Nanobody design against an Emticicia HTH LytTR-type domain-containing protein

The target is an HTH LytTR-type domain-containing protein from Emticicia, possibly just one domain of it: MKTIENANQVSIGGRQKVCPNEVIMLQADVNYSIIHLSDGTKLIVATTLKKLEERFRQFAFIRMNKSYLVNQQFVVEEHENAMKLSNSIIINFSRRRGRNWKERQTL

The starting binder is a nanobody (VHH): QVQLVESGGGLVQAGGSLRLSCAASGRTISTYSIGWFRQAQGKEREFVATISWTGRYTYYTNSVKGRFTISRDDATNTVYLQMNSLKPEDTAIYYCAAAKVLVLVEDDAGPFYDYWGQGTQVTVSS

Predicted starting complex, target first:
Amino acid sequence: MKTIENANQVSIGGRQKVCPNEVIMLQADVNYSIIHLSDGTKLIVATTLKKLEERFRQFAFIRMNKSYLVNQQFVVEEHENAMKLSNSIIINFSRRRGRNWKERQTL
Amino acid sequence: QVQLVESGGGLVQAGGSLRLSCAASGRTISTYSIGWFRQAQGKEREFVATISWTGRYTYYTNSVKGRFTISRDDATNTVYLQMNSLKPEDTAIYYCAAAKVLVLVEDDAGPFYDYWGQGTQVTVSS
């Protein structure tokens, strides 16, 4: 039996793992997190977005606000205070996170 | 509107097998994830298994893992639950349900499902 993708997979809950490059974004929803995959699949898990952010920290994900963690790989347009994703969703930065992001871009 | 009808239940001896079907009508279920639930007499309904709309992801409750297999055939608009090595504690009414998301939460999962079948009885005798 082969599990050759284990090093490139992240545990999300429900004994499931996902490849980060297949995740467009992760979304907090009350008591749950919704994980949006590139094939259109949406997964609902009990793992908090804060904990998922920690598990995805070594990959190029951006915490936009308290509700959204976004994969930079799927950003198709960067706006002043928002990002448009390949699934056509536009996610705004919170004021604090938007300011911090802009500061990192200016060096 | 999606209507779901379970079939394939019945009486079987312990150690035996049954294959449940969840046939959909009204709309294709090719954009729905399908879950199986069961309810034994006097007990709360519990999650059994689920399959994503693409079939790529499946998830099983621990008590059935390795014995039950969920699969789907979108050409016939049907989802199956193959139940092997059946035990008396598998006796229940089995329900299929459809959702727009794959629900990986076992506790209180019911509210995520939009459509429910009426159930099929499975009875496992010792």
């Amino acid at each position: 039996m082969k599990t050759i993708e284990n090093a490139n997979q992240v545990s999300i809950g429900g004994r499931q793992k996902v490849c980060p490059n297949e995740v467009i974004m992760l979304q907090a929803d009350v008591n749950y997190s919704i994980i949006h995959l590139s094939d259109g699949t949406k997964l609902i898990v009990a793992t908090t977005l804060k904990k998922l952010e920690e598990r995805f920290r070594q990959f190029a994900f951006i915490r936009m606000n308290k509700s959204y963690l976004v994969n930079q790989q799927f950003v198709v347009e960067e706006h002043e205070n928002a990002m448009k994703l390949s699934n056509s969703i536009i996610i705004n930065f919170s004021r604090r996170r938007g300011r911090n992001w802009k500061e990192r871009q200016t060096l | 509107q999606v209507q779901l009808v379970e079939s394939g239940g019945g009486l079987v001896q312990a150690g035996g097998s049954l294959r449940l079907s969840c046939a959909a009508s009204g709309r294709t279920i090719s954009t729905y994830s399908i879950g199986w639930f069961r309810q034994a007499q006097g007990k709360e309904r519990e999650f059994v298994a689920t399959i994503s709309w693409t079939g790529r992801y499946t998830y099983y409750t621990n008590s059935v893992k390795g014995r039950f297999t969920i699969s789907r055939d979108d050409a016939t608009n049907t989802v199956y639950l193959q139940m092997n090595s059946l035990k008396p504690e598998d006796t229940a009414i089995y329900y299929c349900a459809a959702a727009k998301v794959l629900v990986l939460v076992e506790d209180d999962a019911g509210p995520f499902y939009d459509y429910w079948g009426q159930g099929t009885q499975v009875t496992v005798s010792s």

Residues are numbered sequentially along each chain, without an antibody numbering scheme. The site lies mostly on the target's strands and their adjoining loops, spanning Gly13 to Val18, Tyr32, Leu37 and Asp39 to Ala46, with Glu22 contributed by a helix.

The starting binder reaches this surface with two loops. In CDR2, Trp53 rests on target Gly40 and hydrogen-bonds to Thr41, Arg56 forms a salt bridge with target Glu22, and Tyr57 lies against target Leu37 and Thr41. In CDR3, Leu102 and Leu104 make backbone hydrogen bonds to the target strand at Lys42 and Ile44. Their side chains, with those of Val101, Val105 and Phe112, cover that strand and nearby target Gln16 and Tyr32.

All structures and outcomes here come from computation, and no affinity has been measured. Each mutant is built on, and compared with, the best design so far, called the template.

1. Tyr57Phe is predicted to strengthen binding. This CDR2 ring keeps its contacts with target Leu37 and Thr41 and now also reaches Leu43, while binder Trp53 loses its packing on target Gly40. The mutation removes only a hydroxyl, so a reasonable inference is that this leucine-lined patch prefers a wholly nonpolar ring. The mutant becomes the template.

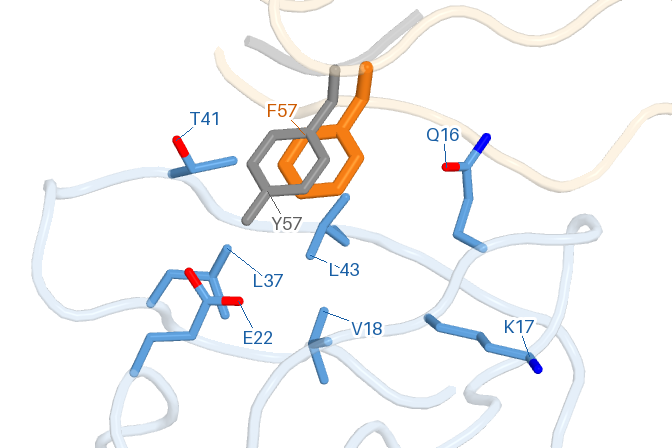
Tyr57Phe near target Leu37, Thr41 and Leu43, with the old side chain in gray, the new one in orange and target residues in blue. Dashes in these pictures mark polar contacts in a single prediction; the text follows the consensus of the predictions, so the two can differ.

2. Leu102Phe scores below the template. Like leucine, the phenylalanine touches target Leu43 and keeps the backbone hydrogen bonds to Lys42 and Ile44. The losses lie elsewhere: binder Tyr59 and Tyr60 give up their packing and backbone hydrogen bond, respectively, with target Arg15, and binder Leu104 leaves target Leu43. The larger ring may be shifting the binder on the site, so leucine stays.

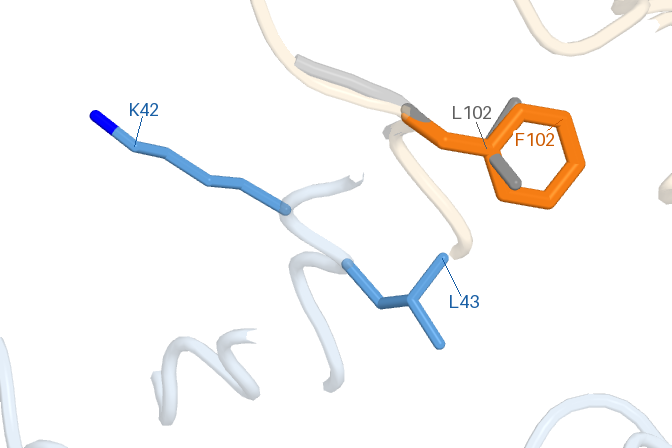
Leu102Phe beside target Lys42 and Leu43.

3. With Leu104Tyr, predicted binding is much weaker. The CDR3 leucine sits among target Gln16, Leu43 and Val45 while its backbone pairs with Ile44. The mutant yields no reliable bound structure, so its contacts cannot be read. One possibility is that the space is too tight for a long, rigid ring.

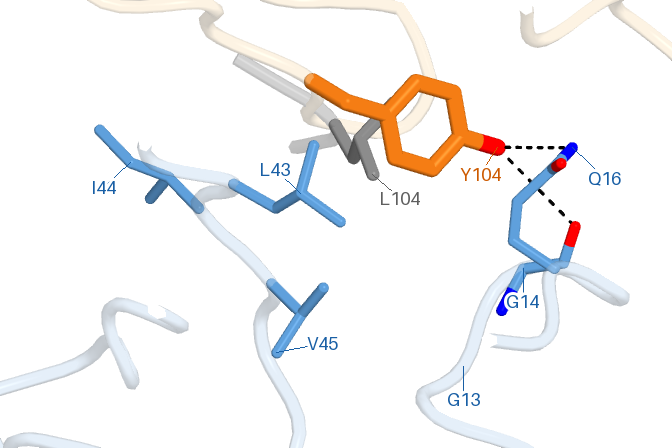
Leu104Tyr among target Gly13, Gly14, Gln16, Leu43, Ile44 and Val45.

4. Leu102Arg is predicted to be very harmful. The leucine's nonpolar contact with target Leu43 gives way to a model too uncertain to interpret. Arginine would put a long, charged side chain beside that leucine and near the target's positive Lys42, which is plausibly a poor match on both grounds.

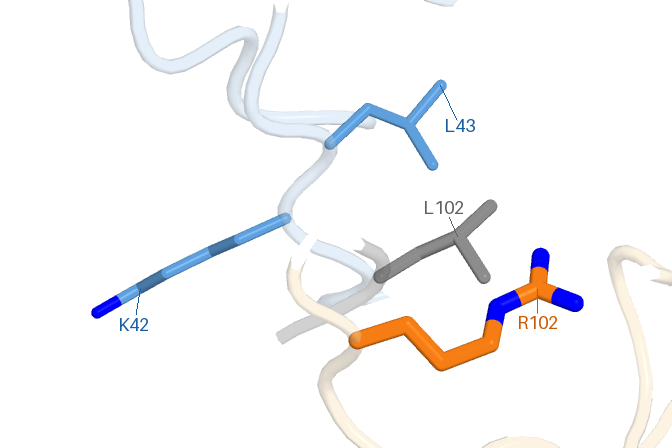
Leu102Arg next to target Lys42 and Leu43.

5. Gly110Glu scores far below the template. This CDR3 glycine has no consistent contact with the target, and the mutant cannot be placed with confidence, so contacts do not explain the result. Glycine permits backbone angles that other residues resist, and the loop may need that freedom to take its shape.

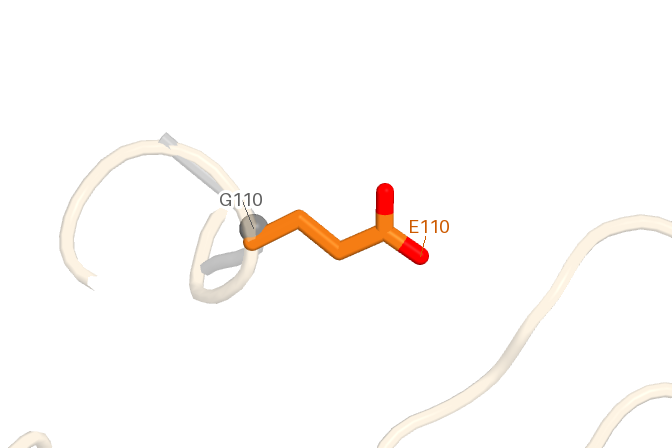
Gly110Glu, with no target residue near enough to be drawn.

6. Leu104Phe is predicted to impair binding severely. As with tyrosine, no dependable complex replaces the leucine's fit against target Gln16, Leu43 and Val45. Since phenylalanine has no hydroxyl, the shared problem is more likely the size and shape of the ring than its polarity.

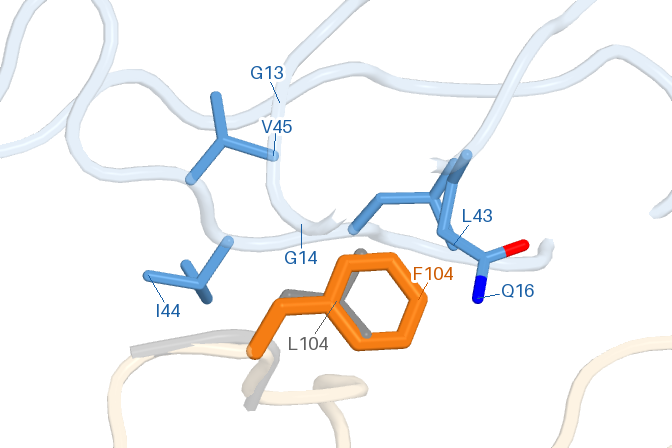
Leu104Phe with target Gly13, Gly14, Gln16, Leu43, Ile44 and Val45 around it.

7. For Leu102Pro, predicted binding is far weaker, and the binder's placement becomes uncertain. The template uses the backbone of this residue to pair with target Lys42 and Ile44. Proline has no amide hydrogen to donate and constrains the chain, so it probably disrupts that pairing, besides removing the leucine that touches target Leu43.

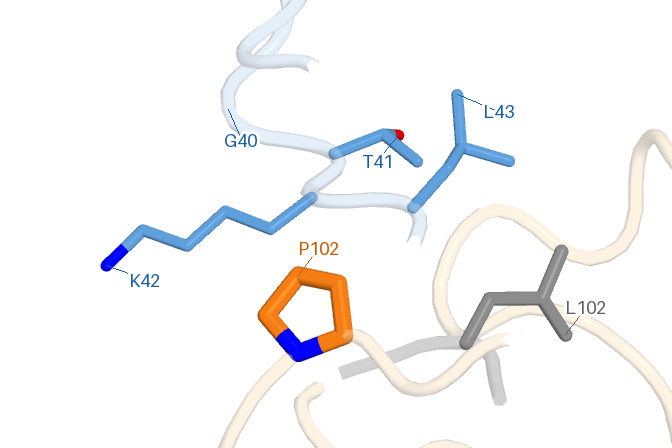
Leu102Pro laid onto the template's pose, near target Gly40, Thr41, Lys42 and Leu43.

8. Asp107Thr is predicted to be harmless, scoring about level with the template. Both aspartate and threonine only graze target Tyr32, which suggests that the charge at this CDR3 position matters little to the interface. With nothing gained, the template keeps Asp107.

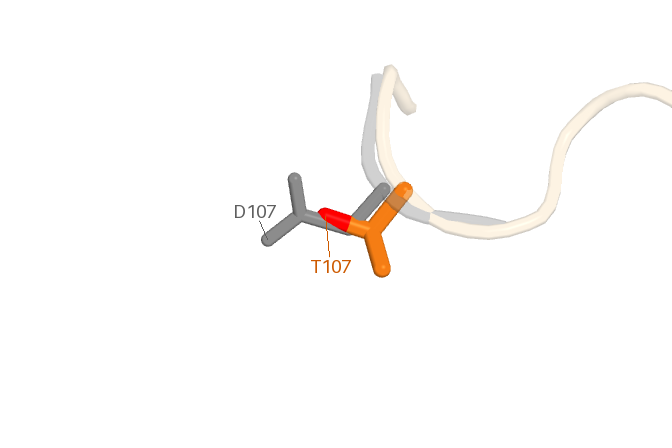
Asp107Thr, where no target residue lies close enough to appear.

9. Tyr59Asp is predicted to weaken binding greatly. In the template, this CDR2 tyrosine lies against target Gly14 and Arg15, whereas the mutant has no trustworthy bound arrangement. A negative charge near an arginine might look attractive, but a short carboxylate probably cannot replace the broad surface of the ring.

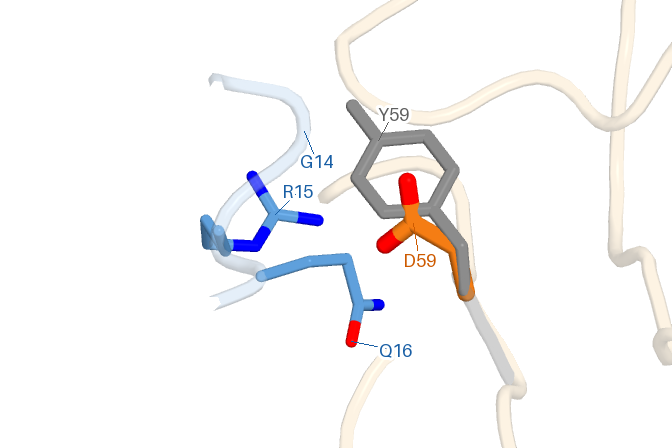
Tyr59Asp superimposed on the template's pose, beside target Gly14, Arg15 and Gln16.

10. Thr54His scores far below the template. The CDR2 threonine only brushes target Asp39, while the histidine hydrogen-bonds to both Asp39 and Thr41. These contacts do not account for the drop. New hydrogen bonds need not be a net gain, since polar groups must shed water to form them and a larger residue can strain its loop.

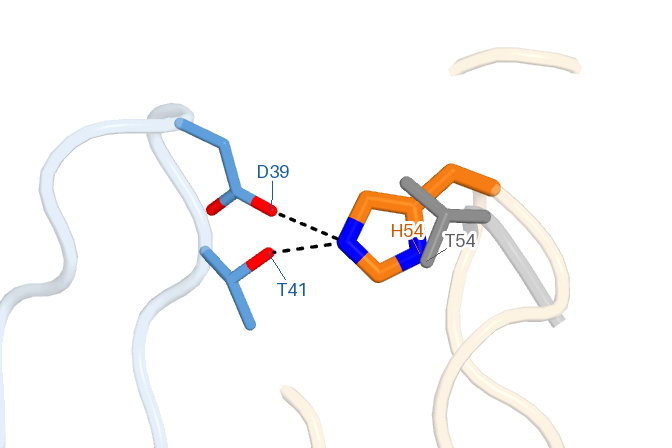
Thr54His facing target Asp39 and Thr41.

11. Tyr59Glu is predicted to be strongly harmful. Glutamate reaches farther than aspartate, yet the model again finds no convincing way to seat the binder. Together, the two acidic mutants suggest that tyrosine's packing on target Gly14 and Arg15 is worth more than an opposite charge.

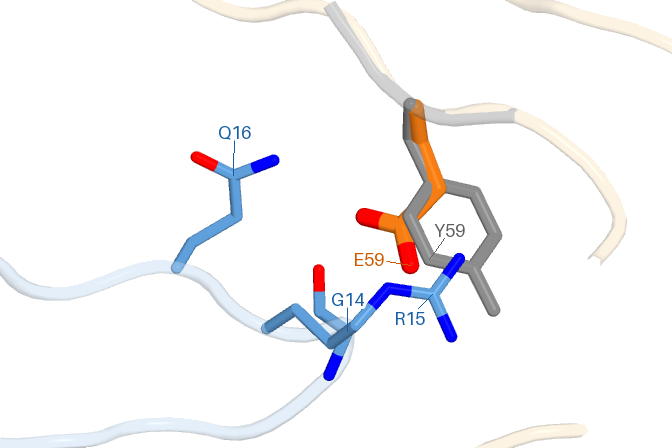
Tyr59Glu overlaid on the template's pose, with target Gly14, Arg15 and Gln16.

12. Val105Thr makes predicted binding much weaker. In the template, this CDR3 valine touches target Tyr32, Ile44 and Ala46, but threonine retains only Tyr32. The two residues are nearly the same shape, with a hydroxyl replacing a methyl group, so the likely cause is polarity on a nonpolar patch.

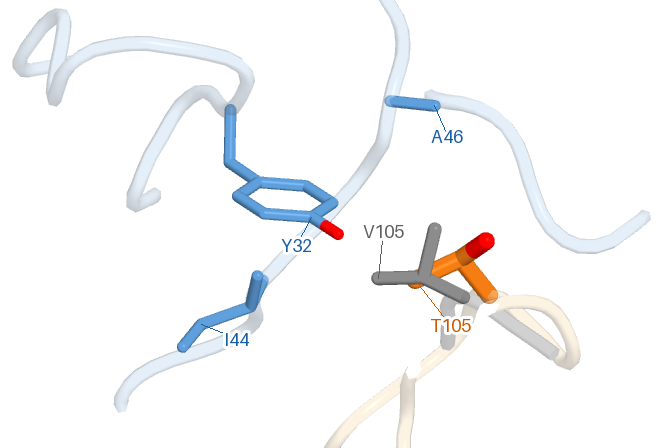
Val105Thr against target Tyr32, Ile44 and Ala46.

13. Phe112Ile is predicted to impair binding sharply. The CDR3 phenylalanine covers target Tyr32 and Ile44, and with isoleucine the complex is no longer modelled reliably. Being hydrophobic is apparently not enough here. The position may need the reach and flat face of a ring.

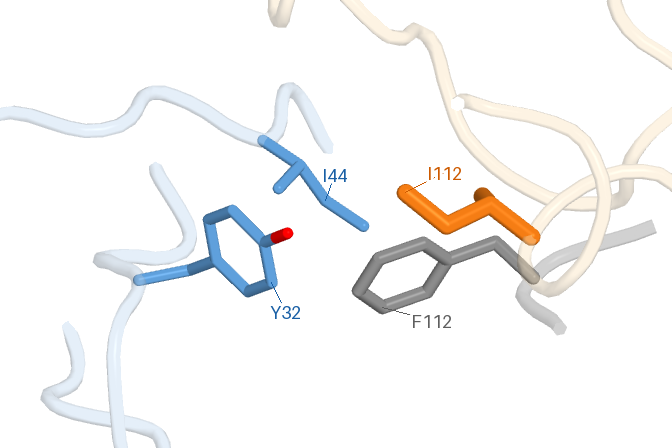
Phe112Ile near target Tyr32 and Ile44.

14. Trp53His scores above the template. The CDR2 tryptophan hydrogen-bonds to target Thr41, whereas histidine packs against it, and binder Val105 loses its contact with target Ile44. The contacts offer no clear reason for the gain, although a smaller ring may sit more easily at this edge of the site. This mutant, which also carries Phe57, becomes the template.

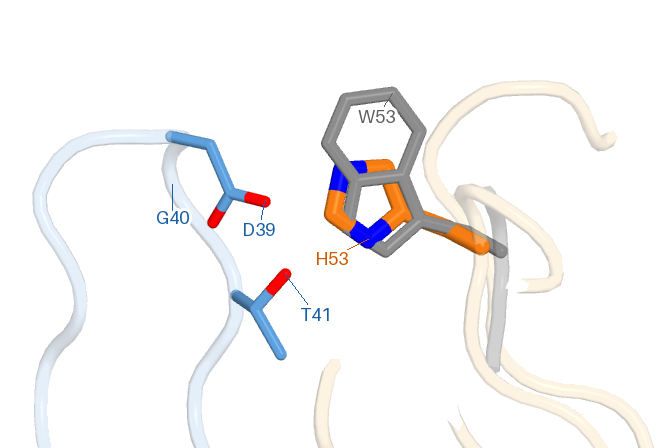
Trp53His alongside target Asp39, Gly40 and Thr41.

15. Leu102Lys is predicted to weaken binding drastically. The leucine pairs with target Lys42 and Ile44 and touches Leu43, but the mutant has no well-defined position on the target. The result echoes arginine and fits the idea that a positive side chain is unsuitable here. Given phenylalanine and proline as well, the position seems sensitive to charge, bulk and backbone chemistry.

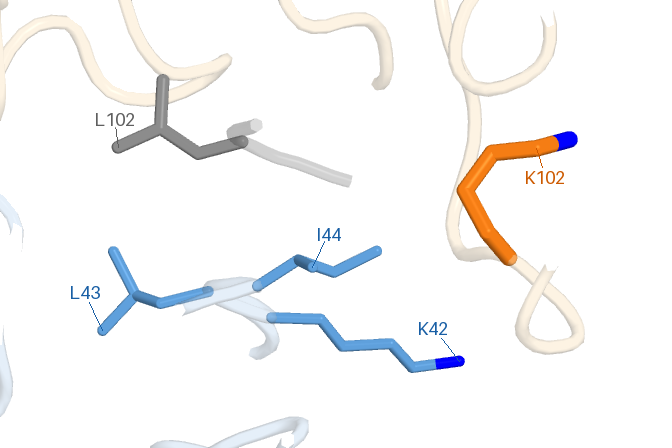
Leu102Lys placed on the template's pose, by target Lys42, Leu43 and Ile44.

16. Phe57Tyr, which restores the original residue, is predicted to be harmful. In the current template, phenylalanine contacts target Val18, Leu37, Thr41 and Leu43. Tyrosine keeps only Leu37 and Thr41, and binder Leu104 also loses target Leu43. The preference for a ring without a hydroxyl therefore holds with either tryptophan or histidine at binder position 53, and Phe57 stays.

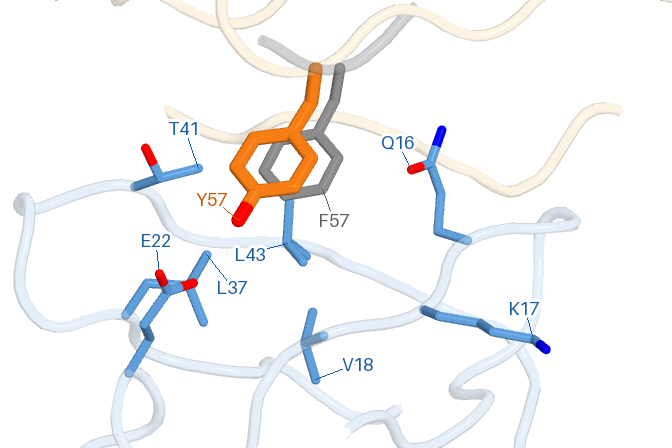
Phe57Tyr near target Val18, Leu37, Thr41 and Leu43.

The best design overall is mutant 14, Trp53His/Tyr57Phe relative to the start. Its predicted binding is far stronger than that of the starting nanobody, and its interface is modelled with confidence.

Its sequence is: QVQLVESGGGLVQAGGSLRLSCAASGRTISTYSIGWFRQAQGKEREFVATISHTGRFTYYTNSVKGRFTISRDDATNTVYLQMNSLKPEDTAIYYCAAAKVLVLVEDDAGPFYDYWGQGTQVTVSS

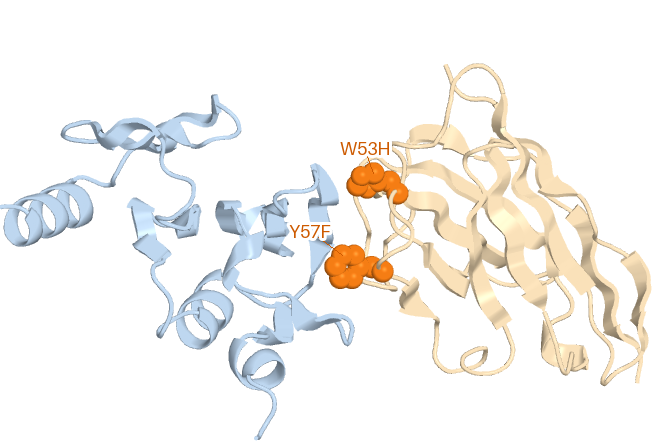
The whole final complex, with the target in pale blue, the binder in pale orange and the side chains that differ from the start as orange spheres.

For this target, the predictions favor a CDR3 that pairs its backbone with the strand at Lys42 and Ile44 and covers the surrounding surface with closely fitting nonpolar side chains. That means leucine at binder positions 102 and 104 over target Leu43, valine at 105 against target Tyr32, Val45 and Ala46, and phenylalanine at 112 on target Tyr32 and Ile44. Gly110 appears to matter without steadily touching the target, while position 107 tolerates threonine.

In CDR2, they favor phenylalanine at 57 on the patch formed by target Val18, Leu37, Thr41 and Leu43, histidine at 53 against target Thr41, and tyrosine at 59 by target Gly14. The final model also has binder Arg56 in a salt bridge with target Glu22, Thr58 in a backbone hydrogen bond with target Gln16, and Val101 on target Lys42 and Ile44. Framework Lys65 lies close to the like charge of target Arg15. None of these four binder positions is mutated, so their contributions are untested.

The predictions argue against aromatic rings at binder positions 102 and 104, positive charge or proline at 102, and hydroxyl groups at 57 and 105. They also disfavor acidic residues at 59 and 110, histidine at 54, and isoleucine in place of the ring at 112.